Engineer: The target is the large ribosomal subunit protein bL21 from Clostridia: MYAVVVTGGKQYKVQEGDTLYIEKLNAEPGQKVELTEVLLVEKDGQVKVGTPKVEGAKIVLDVVRHGKGQKIIVFKYKPKKNYRRKKGHRQPFTQVVVEKIEA

The starting binder is a nanobody: AVQLQASGGGFVQPGGSLRLSCAASGFISSRDLMGWFRQAPGKEREFVSAIDWKTGTTYYADSVKGRFTISRDNSKNTVYLQMNSLRAEDTATYYCAALVELGYSRPGKPVEMYWGQGTQVTVSS

How does it sit on the target?

Analyst: The structures and binding effects here all come from computation, not measurement. Residues are numbered sequentially along each chain, without an antibody scheme.

The binder's CDR3 loop pairs with a target strand, its K109 and V111 making backbone hydrogen bonds with target K13 and Q11, respectively. Binder L99, P107 and M113 rest against target V4, Y21 and L40, in that order, and D32 in CDR1 forms a salt bridge with target K13. Binder Y59 in CDR2 lies against target E42 and G45. In the framework, F37, F47 and W115 cover target V47 and V49, while Y60 and D62 hydrogen-bond to target Q46.

Engineer: Is binding enhanced by the M113F mutant in CDR3?

Analyst: No, it is predicted to be diminished. Methionine rests on target L40, whereas the phenylalanine mutant cannot be placed reliably. A rigid ring may fit there less readily than a flexible chain.

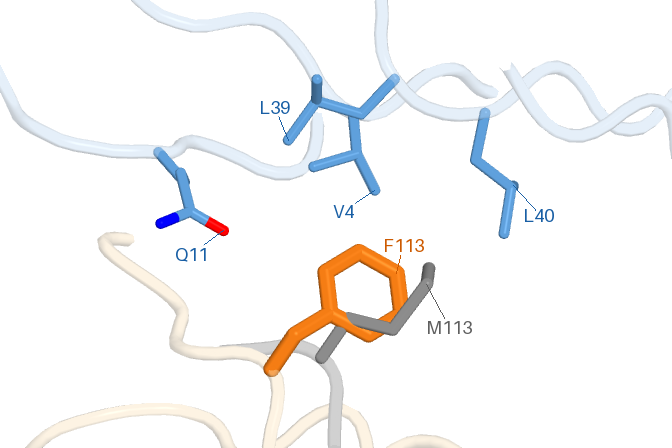
M113F is shown with the old side chain in gray, the new one in orange, and target V4, Q11, L39 and L40 in blue. Only one of the repeated predictions is pictured each time, with dashes for its possible hydrogen bonds; the text goes by what most predictions agree on, which may be fewer bonds.

Engineer: Does T55S in CDR2 impair binding?

Analyst: No, predicted binding is left intact. Neither threonine nor serine keeps up a contact with the target, so the lost methyl group seems to matter little. The parent sequence stays.

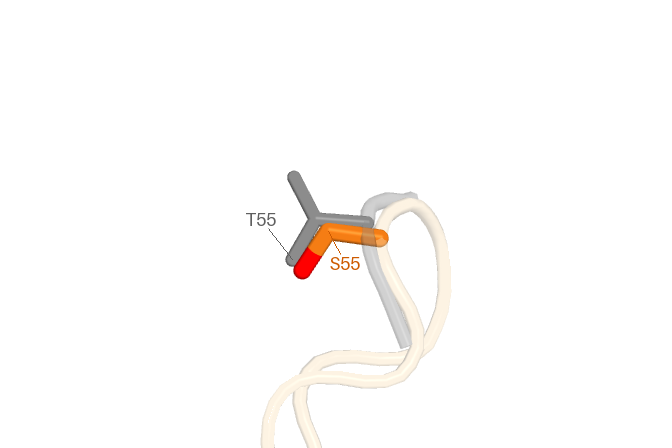
T55S is shown, with no target residue close enough to draw.

Engineer: How does the CDR3 mutant V111K bind compared with the parent sequence?

Analyst: Far more weakly, by prediction. Valine nestles against target V4, Q11 and Y12 while pairing with the Q11 backbone. With lysine, no dependable binding arrangement emerges. A long, charged chain probably suits this close packing poorly.

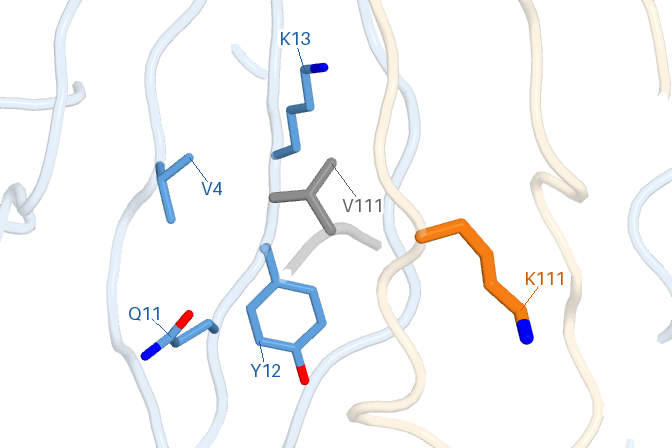
V111K is shown beside target V4, Q11, Y12 and K13.

Engineer: Up, down or flat: how does D32W in CDR1 affect binding?

Analyst: Down, as computed. Aspartate lies against target K13 and pairs with its positive charge. The mutant's placement is uncertain, but tryptophan cannot make that salt bridge, and its bulk may add to the cost.

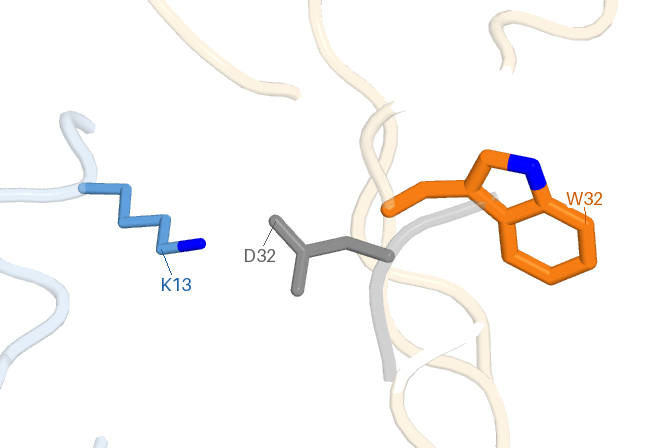
D32W is shown beside target K13.

Engineer: Back in CDR3, does V111A enhance binding?

Analyst: No, predicted binding is greatly diminished, and the mutant has no reliable fit. Alanine lacks the branches that valine sets against target V4, Q11 and Y12. Since lysine also fares badly, the site appears to need a hydrophobic side chain large enough to fill it.

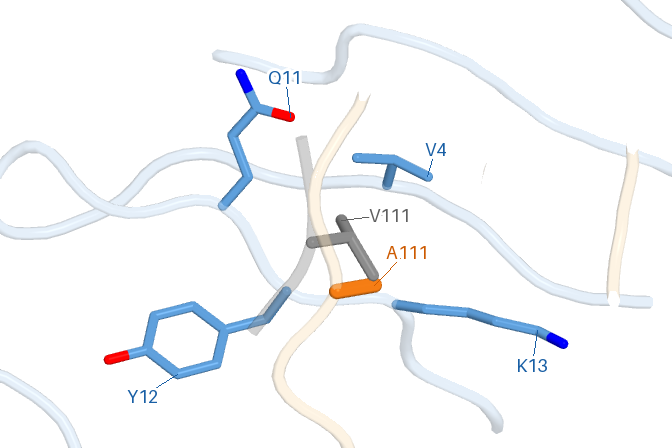
V111A is shown with target V4, Q11, Y12 and K13.

Engineer: Does Y59V in CDR2 impair binding?

Analyst: Yes, binding is expected to be impaired. Tyrosine spans target E42 and the loop residue G45. Valine may be too short to cover them, though the mutant's position is too uncertain to confirm that. The starting design remains the parent sequence.

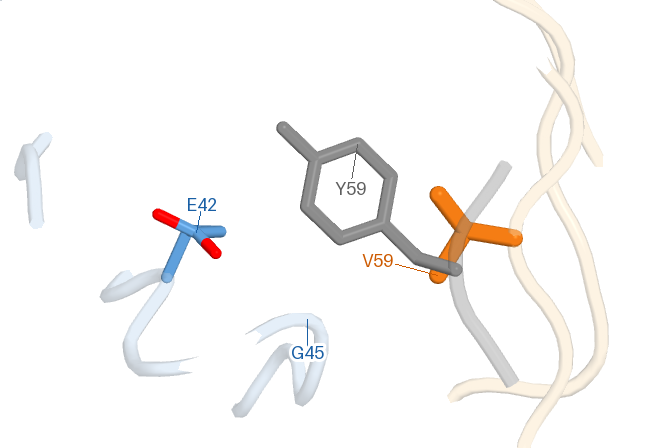
Y59V is shown with target E42 and G45.

Engineer: Describe how P107T in CDR3 binds relative to the parent sequence.

Analyst: It is predicted to bind more tightly. Both residues lean on target Y21, but threonine adds a backbone-to-backbone hydrogen bond with it. Proline has no amide hydrogen and restricts the backbone, so replacing it plausibly permits this pairing. P107T is carried forward.

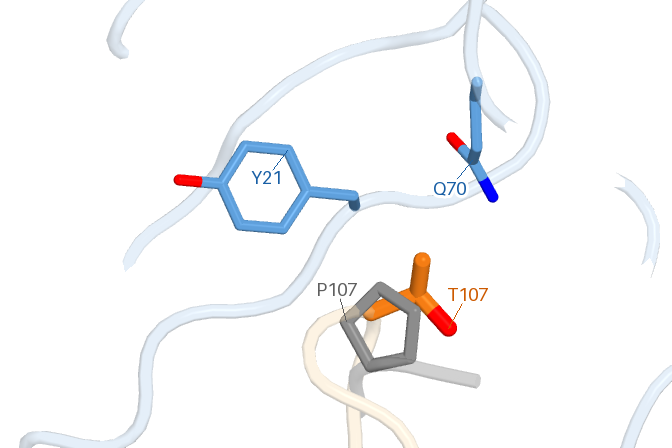
P107T is shown with target Y21 and Q70.

Engineer: Is binding up, down or flat with P110Q in the same loop?

Analyst: Up, in the prediction. Proline only grazes target Q11 and Y12, whereas glutamine lies against target K10. Binder E112 also gains a hydrogen bond to target Q11, although binder K109 comes near the like charge of target K13. The longer side chain and freer backbone may both help. P110Q joins the parent sequence.

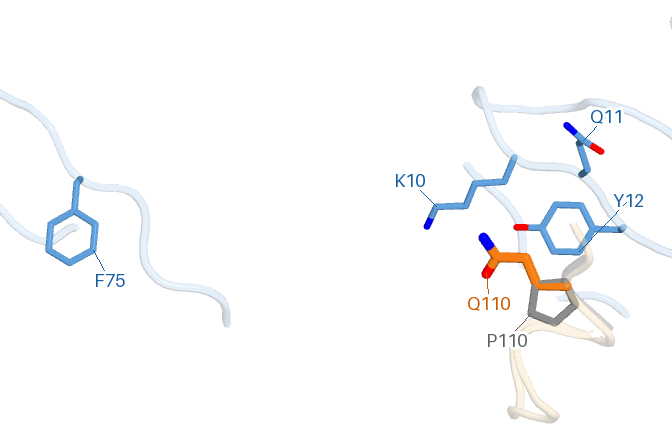
P110Q is shown with target K10, Q11, Y12 and F75.

Engineer: On this new parent sequence, does M113F enhance binding?

Analyst: No, computed binding is again diminished. Methionine contacts target L40; phenylalanine reaches target L39 too and makes a backbone hydrogen bond to target Q11. However, the hydrogen bonds from binder Y60 to target Q46 and from binder E112 to target Q11 disappear. Accommodating the ring may disturb the wider interface.

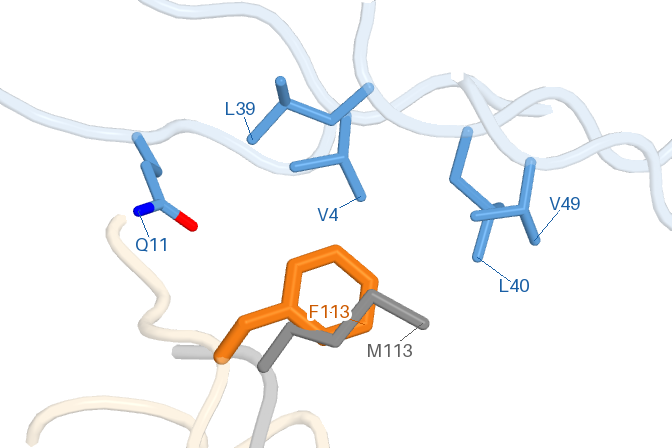
M113F is shown with target V4, Q11, L39, L40 and V49.

Engineer: Does R106F in CDR3 impair binding?

Analyst: No, modelled binding is left intact. Arginine now just brushes target Y21, and phenylalanine settles against it. That aromatic contact brings no evident benefit, so arginine stays.

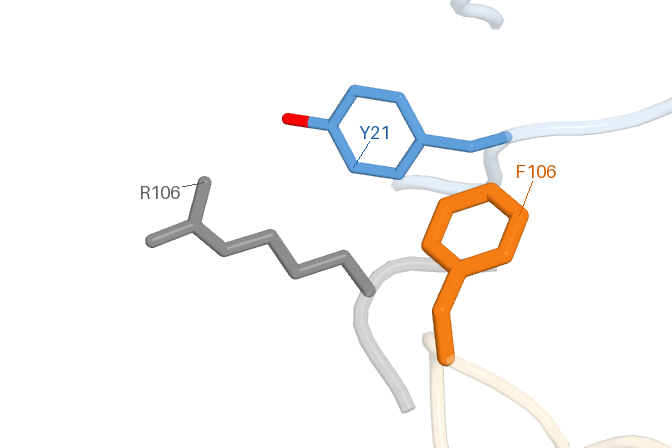
R106F is shown beside target Y21.

Engineer: How does T107V compare with the parent sequence?

Analyst: It is predicted to bind more weakly. Both side chains rest on target Y21, but binder E112 loses its hydrogen bond to target Q11. Valine has a methyl where threonine has a hydroxyl, which suggests that polarity here helps the loop sit well.

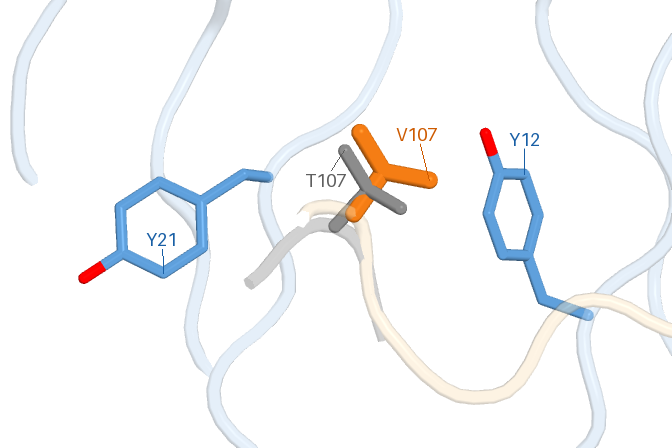
T107V is shown with target Y12 and Y21.

Engineer: Up, down or flat for R106W?

Analyst: Flat, as predicted. Where arginine skims target Y21, tryptophan lies against target Y21 and F93. Binder K109 also trades its closeness to the charge of target K13 for a salt bridge with target D18 and contact with target L20. These changes look favorable, so the contacts do not explain the result. The substitution is not kept.

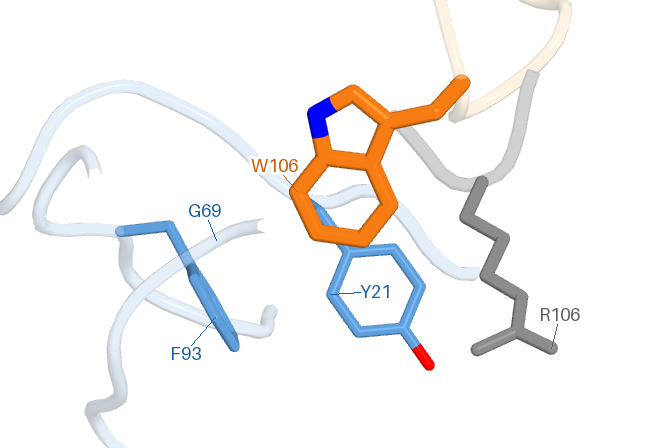
R106W is shown with target Y21, G69 and F93.

Engineer: Is binding enhanced by R106M?

Analyst: No, it is computed to be essentially unaltered. Arginine's faint touch on target Y21 gives way to no lasting contact, suggesting that this side chain contributes little. The parent sequence is unchanged.

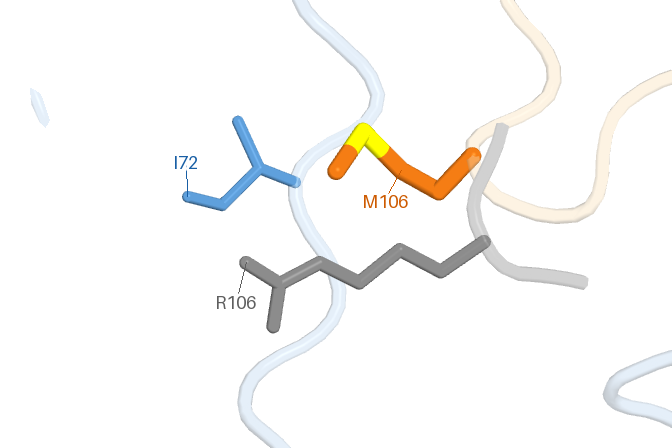
R106M is shown near target I72, with the old binder laid onto the new pose.

Engineer: Does E101D in CDR3 impair binding?

Analyst: No, it improves predicted binding. Aspartate keeps the charge on a shorter chain, but neither residue holds a steady contact with the target, so the contacts offer no explanation. An effect on loop shape is one possibility. E101D enters the parent sequence.

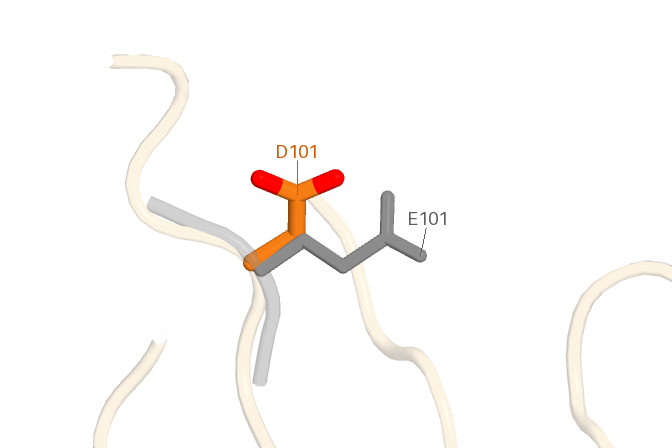
E101D is shown, with no target residue near enough to draw.

Engineer: Describe how T107S binds compared with that parent sequence.

Analyst: It is expected to bind about as well. Serine keeps the backbone pairing with target Y21 and exchanges threonine's packing for a hydrogen bond to that residue's backbone. Taken with proline and valine, this suggests a preference for a small hydroxyl-bearing residue. Threonine stays.

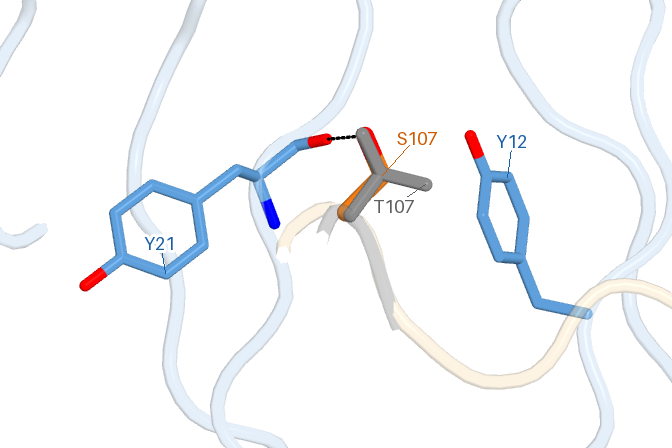
T107S is shown with target Y12 and Y21.

Engineer: Does K109R in CDR3 send binding up or down, or leave it flat?

Analyst: The prediction is flat. Both residues lie against target K13 and pair with its backbone, though arginine brings like charges close. Backbone pairing is open to either residue, which may explain the tolerance. Lysine is retained.

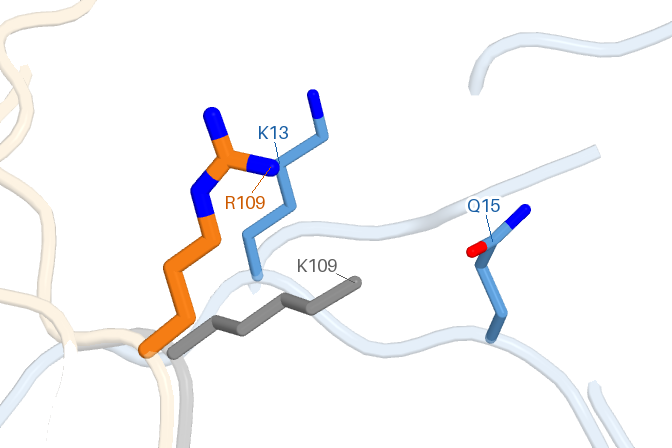
K109R is shown with target K13 and Q15.

Engineer: With E101D in place, does R106F enhance binding?

Analyst: No, predicted binding is essentially unaltered. Phenylalanine, like arginine, makes only glancing contact with target Y21 here, consistent with a peripheral position. It is not carried forward.

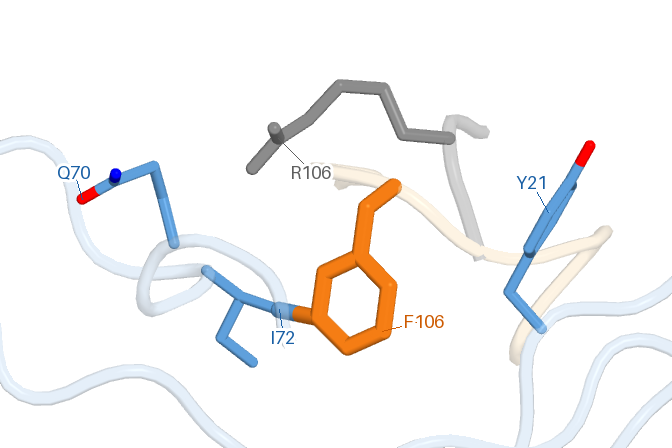
R106F is shown with target Y21, Q70 and I72.

Engineer: Which design is best overall?

Analyst: The one carrying E101D, P107T and P110Q: AVQLQASGGGFVQPGGSLRLSCAASGFISSRDLMGWFRQAPGKEREFVSAIDWKTGTTYYADSVKGRFTISRDNSKNTVYLQMNSLRAEDTATYYCAALVDLGYSRTGKQVEMYWGQGTQVTVSS

It is predicted to bind far better than the starting design, and its interface is modelled with confidence.

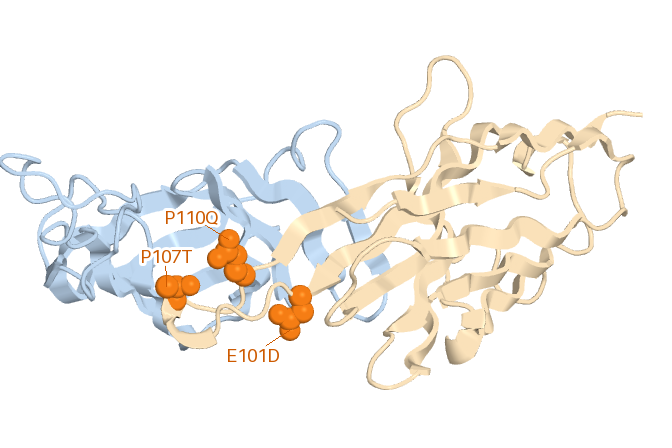
The whole final complex is shown with the target in pale blue, the binder in pale orange, and the E101D, P107T and P110Q side chains as orange spheres.

Engineer: What does this target want from a binder?

Analyst: The predictions favor a CDR3 whose backbone pairs with the target's strands, joining binder positions 107, 109 and 111 to target Y21, K13 and Q11. Binder V111 is the most sensitive position tested, apparently needing a compact, branched hydrophobic side chain. Around it, they favor threonine or serine at 107, glutamine over proline at 110, and flexible methionine at 113, with binder E112 hydrogen-bonded to target Q11. Aspartate is preferred at binder position 101 for reasons that remain unclear.

Outside CDR3, they favor binder D32 opposite the charge of target K13, and aromatic binder Y59 against target G45. Framework F37, F47 and W115 cover target V47 and V49, though no substitution tests their importance.

In the binder, the predictions argue against lysine or alanine at 111, phenylalanine at 113, proline or valine at 107, tryptophan at 32 and valine at 59. Hydrophobic residues at 106 and arginine at 109 are tolerated without benefit, and added contacts alone do not ensure tighter predicted binding.